The target is the UPF0758 domain-containing protein from Micrococcaceae, given here as a sequence that may be one domain of it.

Target sequence: MREHTSIAQMSIGDRPRERLLSVGIRRLRDVEVLAVIIGSGIRSCSSVELAARILHRTSGAAGLAEASLEQLLEVDGVGPALAMRIVAGSELSRRAARRAKG

Starting binder, a minibinder: SLLEELLRDLREFAEELEREGERFSPSEKTSAVIILGALVTEVVQEEPSPEARREILSLLREIERYLPEGSEARRYAEETIRFVAS

Structure prediction before any mutation:
């Protein structure tokens, strides 16, 4: 936790999986949900920061649902494996939503 | 509420930058701005009142002014402001 900024102390921590288990998925913020999907961060970028970079590029979760593989690959820290995981997850969610409606 | 938490975090960050901004590294500033930006985006997409939207913009502009020109952090703040103002 960074000692010089209250942000890390107050609203978004580096432990979204622990928070998921304690408060449930519906209480997680979009950036935390994506951080759980990402899993592990990289050397200089936690999963929460990487999630935030992605959501910045897509202008939020709605844009993430429409994001192409190419768009995701433009985000610093996002490699092919992560980009493919995200696109596949979005597609599965789209299929689930269609089937629940039908 | 997410809005109340966001406003508190934005105010505290703005105040910290004003008083002790030199204590943050460039990467720490960028990380904070990006994470705050993600929360702003979530709040804005949940249809905040016009009053709340104005307060978010005011705080973001304050934060932007305390960030060095040309910095990555400032660029992210500018982009978030454009999103909220659009």
């Amino acid at each position: 936790m960074r000692e010089h900024t209250s942000i890390a102390q107050m609203s978004i921590g580096d432990r979204p999986r622990e928070r998921l288990l304690s408060v449930g998925i519906r209480r997680l913020r979009d950036v935390e949900v994506l951080a759980v999907i990402i899993g592990s961060g990289i050397r200089s970028c936690s999963s929460v920061e990487l999630a935030a970079r992605i959501l910045h590029r897509t202008s939020g979760a709605a844009g993430l649902a429409e994001a192409s593989l190419e768009q995701l690959l433009e985000v610093d820290g996002v490699g092919p494996a992560l980009a493919m995981r995200i696109v596949a997850g979005s597609e599965l969610s789209r299929r689930a939503a269609r089937r629940a409606k039908g | 509420s997410l809005l109340e938490e966001l406003l508190r975090d934005l105010r505290e960050f703005a105040e910290e930058l004003e008083r002790e901004g030199e204590r943050f590294s460039p990467s720490e500033k960028t990380s904070a701005v990006i994470i705050l930006g993600a929360l702003v985006t979530e709040v804005v997409q949940e249809e905040p009142s016009p009053e709340a939207r104005r307060e978010i913009l005011s705080l973001l502009r304050e934060i932007e002014r305390y960030l060095p020109e040309g910095s990555e952090a400032r660029r992210y703040a500018e982009e978030t402001i454009r999103f909220v103002a659009s």

Every structure and every outcome below is computed, with each verdict reflecting how favorably a model rates the variant's interface, and nothing has been measured.

## F24->H

As a variant of the working design, which at this point is the starting binder, F24->H is predicted to be a weaker binder of the target. Binder residue F24 sits in the loop before helix 2, where its ring rests against target T5, in a loop near the start of the target chain. In the model of the candidate, H24 leaves T5 and leans on the neighboring target residue I7 instead. Contact is therefore moved, not lost. A likely reason for the drop is that histidine is smaller and more polar than phenylalanine, which makes it a poorer partner for a greasy residue such as I7. The change is dropped and F24 stays.

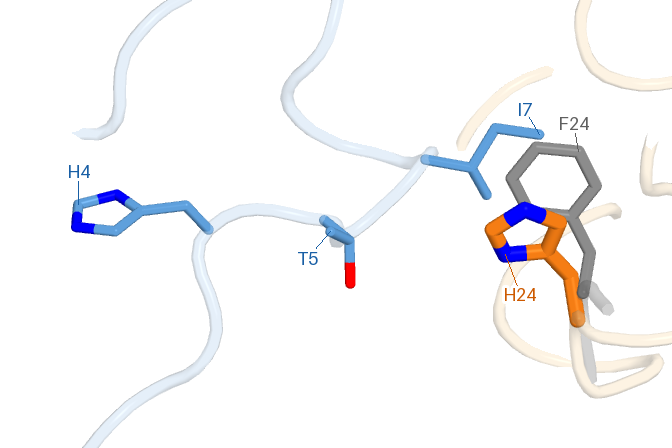
F24->H on the binder, with the old side chain in gray, the new one in orange and target residues H4, T5 and I7 in blue. In every panel, a dashed line is a polar contact in that particular model; the description keeps to bonds found in a majority of the models.

## D9->V

Predicted outcome for D9->V: a large loss of affinity. D9 lies on the binder's helix 1 and hydrogen-bonds to target S11, a loop residue with a polar side chain. The candidate has no dependable modelled placement, so what V9 would touch cannot be read. What can be said is that valine's side chain is purely hydrocarbon and cannot form a hydrogen bond, so the link to S11 has no replacement. That probably accounts for at least part of the fall. The working design keeps D9.

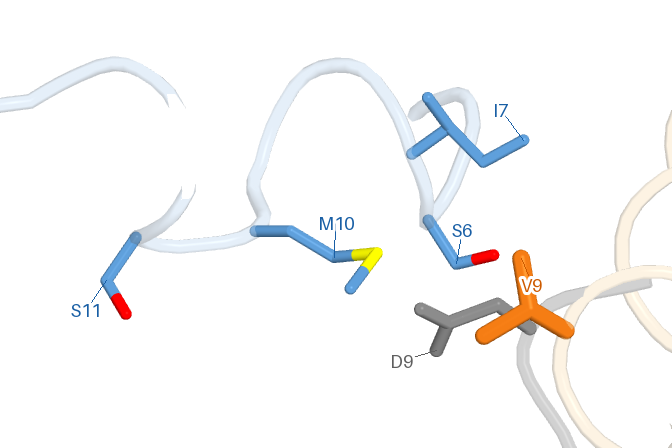
D9->V on the binder, shown with target residues S6, I7, M10 and S11.

## E79->T

The E79->T variant is predicted to bind the target far less tightly than the working design. E79 is on helix 4 of the binder, where it both hydrogen-bonds to target H56 and lies against it. H56 belongs to a target helix. Again the model gives no trustworthy pose for the candidate, so the contacts of T79 are unknown. Threonine is shorter than glutamate and carries no charge, and the likely problem is that it cannot stand in for the acid beside H56. The change is not kept.

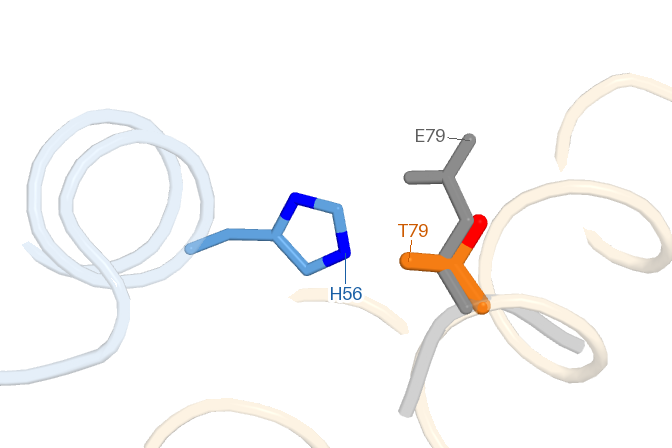
E79->T on the binder, shown with target residue H56.

## E42->R with E79->N

If the binder takes on E42->R and E79->N together, its engagement with the target will likely be severely impaired. E42, on helix 2, lies against target R29 and D30 and hydrogen-bonds to the backbone of D30, even though D30's own negative charge is close by. E79 holds H56 from helix 4, as before. Neither new side chain can be placed with confidence. Both changes remove an acid, and R42 also puts a positive charge where R29 is already positive, which may be unfavorable. The pair was tried as one, so the loss cannot be divided between them, although E79->T has already shown position 79 to be sensitive by itself. Both original residues remain.

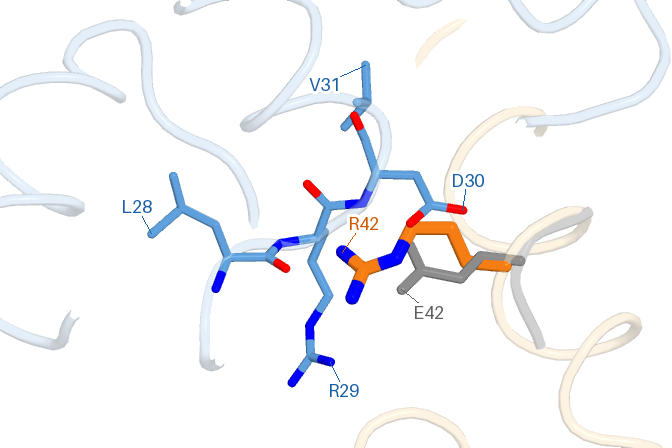
E42->R on the binder, laid onto the earlier design's pose, with target residues L28, R29, D30 and V31.

## S31->A

S31->A leaves the binder a much weaker one, by prediction. S31 sits on helix 2, where it touches target E49 and hydrogen-bonds to it. E49 is an acidic residue on a target helix. The change removes a single hydroxyl group and nothing else, yet the model no longer settles on a reliable pose. Alanine's side chain cannot hydrogen-bond, so the likeliest explanation is that E49 loses a polar partner. It is a small edit with a large computed effect, and S31 is retained.

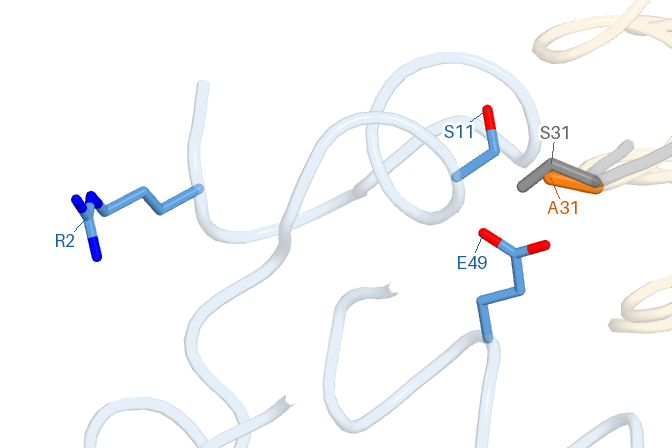
S31->A on the binder, shown with target residues R2, S11 and E49.

## F83->A

Should F83->A be made, recognition of the target is expected to deteriorate. F83 is near the end of helix 4, and its ring covers target S59, a loop residue just past the helix that carries H56. The pose of the candidate is too uncertain to show what A83 does there. Alanine is far smaller than phenylalanine, so the ring's contact surface is probably missed. The predicted drop is plain, though not among the large ones. F83 stays in the working design.

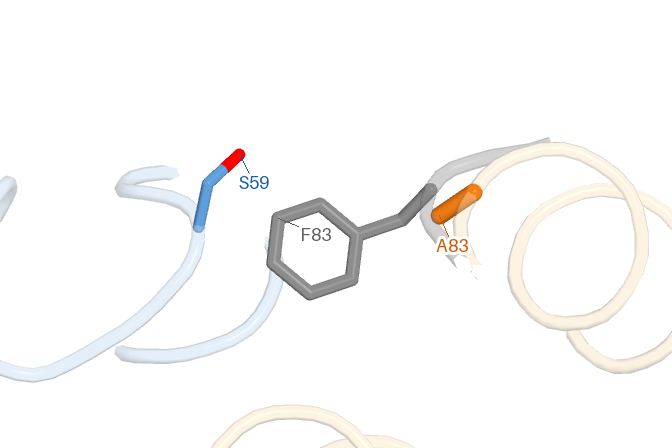
F83->A on the binder, shown with target residue S59.

## E79->Y

As a variant of the working design, E79->Y is predicted to be a far weaker binder of the target. The position is the one on helix 4 that faces target H56, this time with a large aromatic side chain in place of the acid. An aromatic ring next to a histidine can look attractive on paper, but the model finds no firm pose for this candidate, so no such contact can be claimed. Threonine, smaller than glutamate, and tyrosine, larger, both fare badly here. What they share is the absence of a negative charge, which is the probable reason. E79 remains.

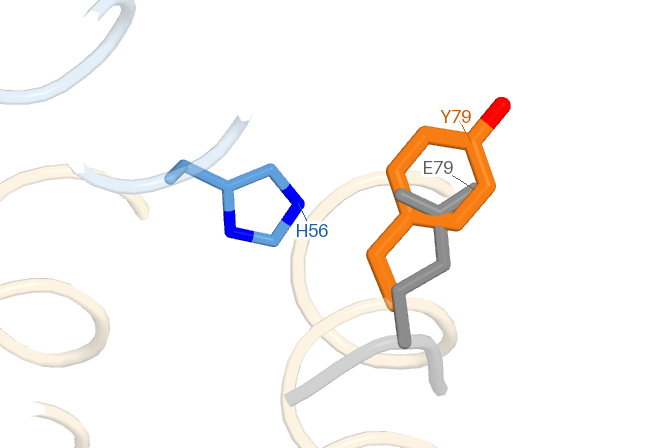
E79->Y on the binder, shown with target residue H56.

## F83->W

Predicted outcome for F83->W: a large loss of affinity. This candidate returns to the helix 4 position that covers target S59 and enlarges the aromatic side chain where the earlier change had cut it away. The modelled pose is again unreliable, so there are no new contacts to describe. The bigger ring system may simply not fit beside S59. With alanine also predicted to be worse, though by less, the results point to phenylalanine's size as the better match. The working design is unchanged.

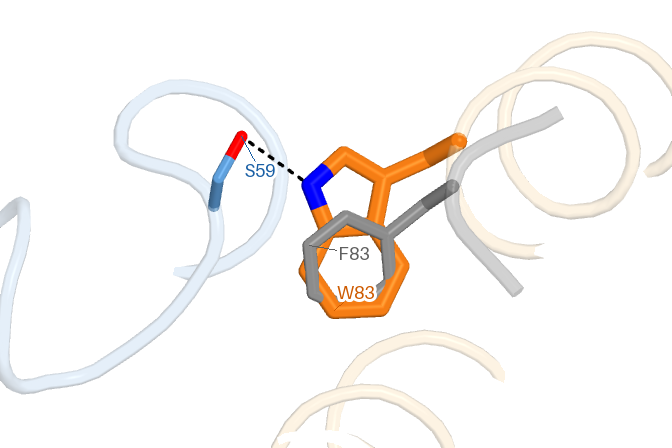
F83->W on the binder, shown with target residue S59.

## D9->E

The D9->E variant is predicted to bind the target far less tightly than the working design. This is the gentlest possible swap at the helix 1 position that hydrogen-bonds to target S11: the charge is the same, and the side chain is one carbon longer. Even so, the model cannot place the candidate with confidence. Since charge is preserved, length is the likely culprit, with the longer acid poorly suited to the spot where D9 meets S11. Together with D9->V, this suggests that the position needs an acid and specifically the short one. D9 is kept.

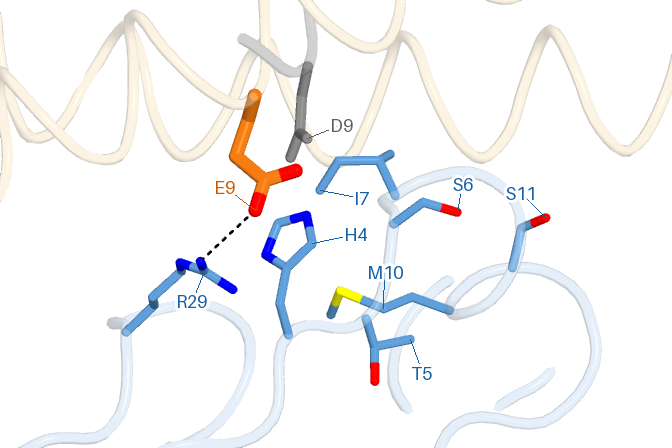
D9->E on the binder, shown with target residues H4, T5, S6, I7, M10, S11 and R29.

## S27->R

If the binder takes on S27->R, its engagement with the target will likely be greatly enhanced. S27 is at the start of helix 2 and has no lasting contact with the target. In the candidate's model, R27 hydrogen-bonds to the backbone of target S44, lies against C45 and forms a salt bridge with E49. S44 is in a loop, and E49 is on the helix that follows. The likely benefit is one of charge: a positive side chain now meets an acidic target residue from a position that was contributing nothing. The change is carried forward, and the working design now has R27.

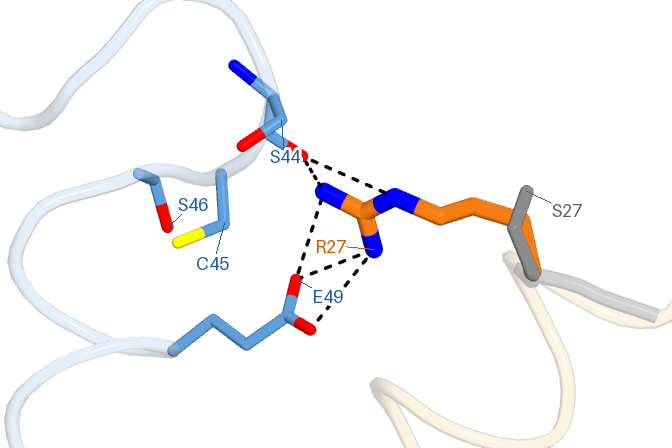
S27->R on the binder, shown with target residues S44, C45, S46 and E49.

## D9->V, with R27 in place

D9->V leaves the binder a much weaker one, by prediction, in this second test on the new working design. With R27 present, D9 is modelled as more engaged than before: it hydrogen-bonds to both the side chain and the backbone of target S11, and it touches M10 beside it. V9 once more has no dependable placement. The inference is the same as in the first test, that a side chain unable to hydrogen-bond gives up the hold on S11. The contacts gained by R27 do not make up for that. D9 stays.

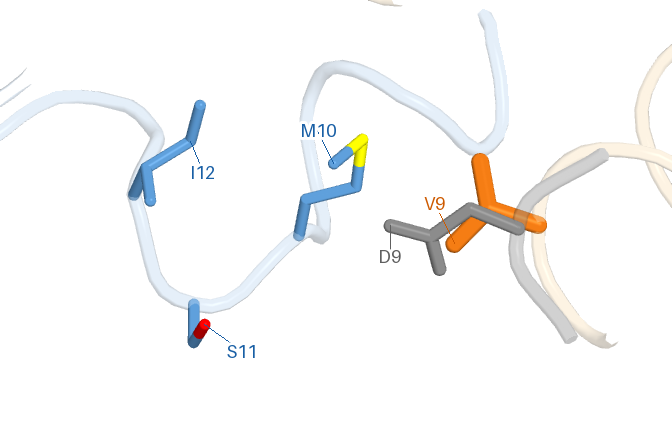
D9->V on the binder carrying R27, shown with target residues M10, S11 and I12.

## T41->I

Should T41->I be made, recognition of the target is expected to continue essentially unaltered. T41, on helix 2, makes only fleeting contact with target S59 and G60. I41 turns to H56 instead, and nearby the backbone of I34 gains a hydrogen bond to H56 while A38 reaches L55. Against this, E79 loses both its hydrogen bond and its contact with H56, and R27 no longer touches C45. The gains and losses around H56 plausibly cancel. With no predicted advantage, the change is not carried forward, and T41 remains.

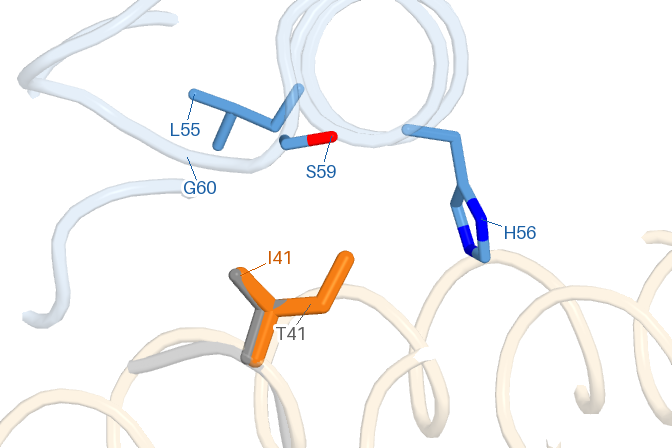
T41->I on the binder, shown with target residues L55, H56, S59 and G60.

## E42->D

As a variant of the working design, E42->D is predicted to be a far weaker binder of the target. In the current model, E42 on helix 2 forms a salt bridge with target R29, hydrogen-bonds to the backbone of D30 and lies against both residues. Aspartate keeps the negative charge but is one carbon shorter, and its pose cannot be trusted. The shorter reach is the likely fault. This candidate changes position 42 alone, so it shows a sensitivity there that the earlier double change could not isolate. E42 is kept.

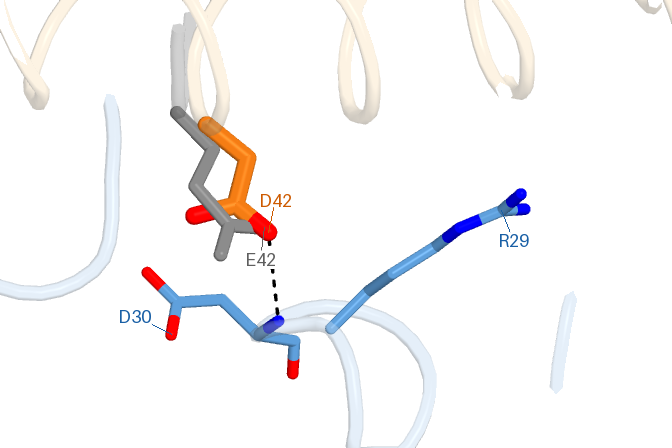
E42->D on the binder, shown with target residues R29 and D30.

## T80->D

Predicted outcome for T80->D: a large loss of affinity. T80 is on helix 4 and only grazes target H56, and D80 does no more than that. The difference appears elsewhere, because the whole pose shifts. On helix 1, D9 gives up its hydrogen bonds to S11 and pairs with R29 instead, while L2 loses its contact with R29. Losing the S11 anchor probably matters, given how poorly both replacements at D9 are predicted to do. Why an acid at position 80 should move the binder is not clear from the contacts. T80 stays.

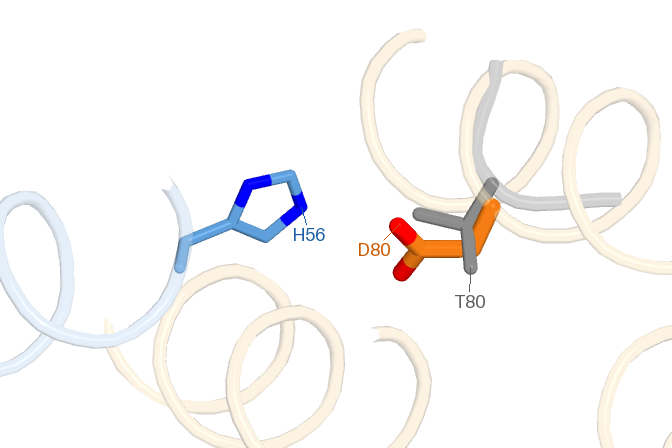
T80->D on the binder, with the old binder laid onto the new pose, shown with target residue H56.

## F13->Y

The F13->Y variant is predicted to bind the target far less tightly than the working design. F13, on helix 1, lies against target I7. Tyrosine is phenylalanine plus one hydroxyl group, yet Y13 has no lasting contact with the target. F24 also lets go of I7, and F83 lets go of S59. Two contacts appear on helix 2, R27 with S44 and S31 with E49, but they do not rescue the prediction. The probable cause is that the added polar group is unwelcome beside greasy I7. F13 is retained.

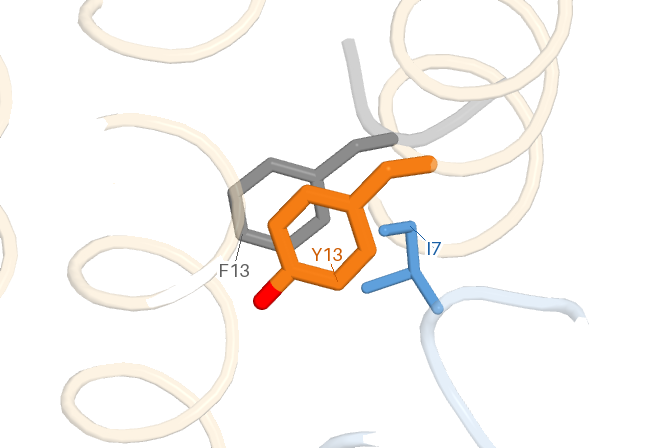
F13->Y on the binder, shown with target residue I7.

## L2->M

If the binder takes on L2->M, its engagement with the target will likely be severely impaired. L2 opens helix 1 and rests against target R29, and M2 does the same. The only recorded loss is R27's contact with C45, which also disappeared with T41->I at no predicted cost. The contacts therefore do not explain the size of this drop. Methionine is more flexible than leucine, but nothing in the model shows that this is the cause. L2 stays in the working design.

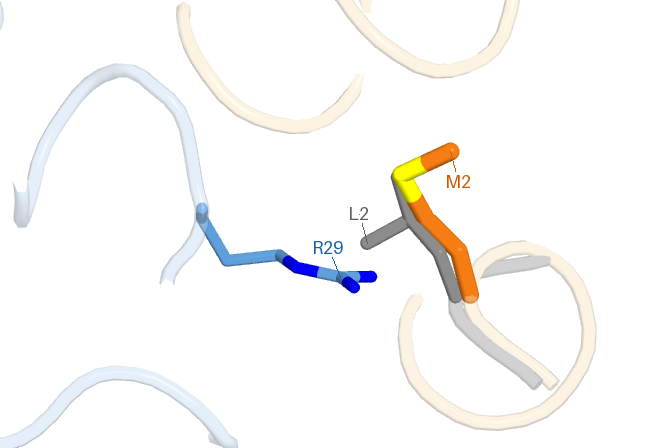
L2->M on the binder, shown with target residue R29.

## E16->K with Q45->N

E16->K and Q45->N together leave the binder a stronger one, by prediction. E16, on helix 1, touches target S6. K16 leaves S6 and has only a light contact with I7. On helix 2, the shorter N45 keeps the hydrogen bond that Q45 made to the backbone of S59. R27 loses its contact with C45. None of this accounts for a gain, and since the two changes were made together, neither can be given the credit. Both are carried forward, and the working design now has K16, R27 and N45.

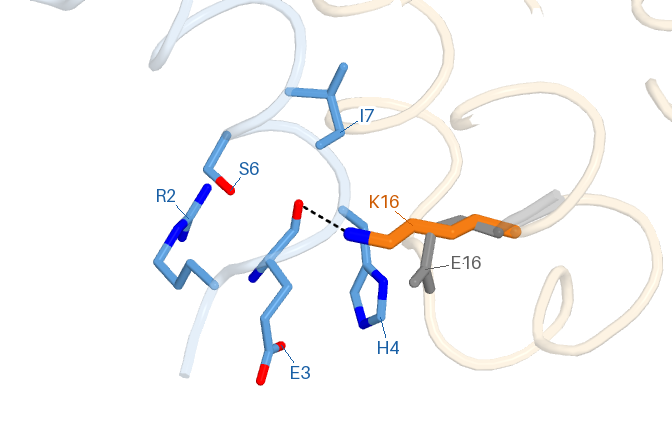
E16->K on the binder, shown with target residues R2, E3, H4, S6 and I7.

## I34->L

Should I34->L be made, recognition of the target is expected to improve. I34 is on helix 2, against target A52 and R53, which share a helix with H56. L34 keeps R53, gives up A52 and reaches H56, while S31 regains contact with E49. Leucine and isoleucine are equally greasy and equal in size but branch differently, so shape is the likely reason for the new set of neighbors. The change is carried forward.

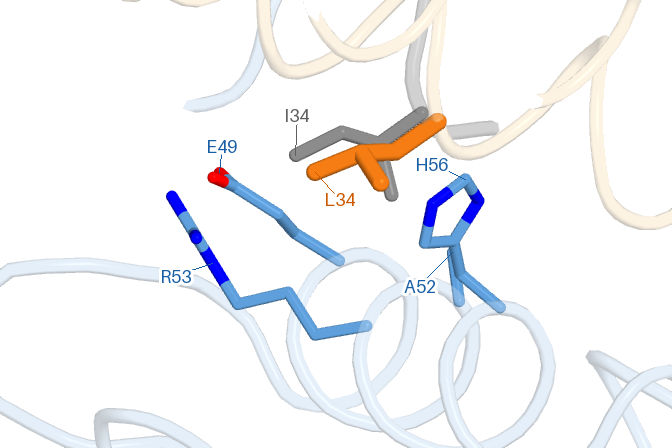
I34->L on the binder, shown with target residues E49, A52, R53 and H56.

## The final design

The best design overall is this last one. It differs from the starting binder by E16->K, S27->R, I34->L and Q45->N, and it is predicted to bind far better than the start.

Final binder: SLLEELLRDLREFAEKLEREGERFSPREKTSAVLILGALVTEVVNEEPSPEARREILSLLREIERYLPEGSEARRYAEETIRFVAS

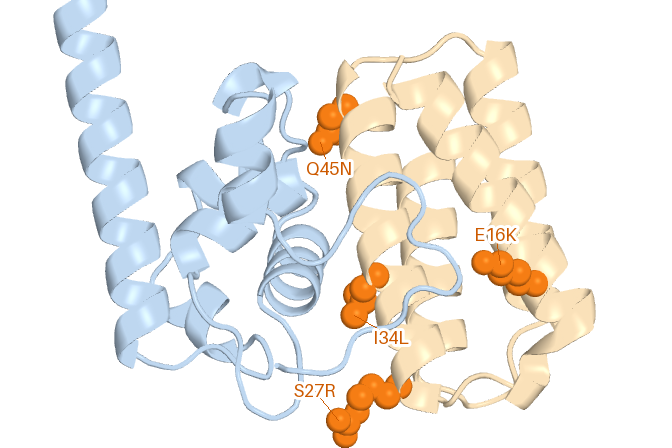
The whole final complex, with the target in pale blue, the binder in pale orange and the side chains that differ from the start as orange spheres.

## What this target wants from a binder

The predictions favor a binder that meets the loop around I7 and S11 with helix 1. Facing I7, they favor plain phenylalanine at positions 13 and 24; the more polar tyrosine and histidine tried there are predicted to be worse. Facing S11, position 9 wants aspartate, neither longer nor greasy. Leucine is favored at position 2 beside R29, for reasons the contacts do not reveal.

On helix 2, position 42 wants the full length of glutamate to engage R29 and D30, and position 31 wants serine's hydroxyl near E49. Arginine at position 27 is strongly favored, and its charge suits E49, but its contacts are absent from the final modelled interface, so the benefit is better supported than the explanation. Leucine at position 34 suits R53 and H56. Position 41 tolerates isoleucine without gain. Lysine at 16 and asparagine at 45 are favored only as a pair.

On helix 4, position 79 wants glutamate against H56, and position 83 wants phenylalanine over S59, with neither a smaller nor a larger side chain. An added acid at position 80 is best avoided. More broadly, the predictions advise against trading away the acids at 9, 42 and 79, even for close relatives where those were tried, and favor looking for gains at positions that have little contact to lose, as 27 did.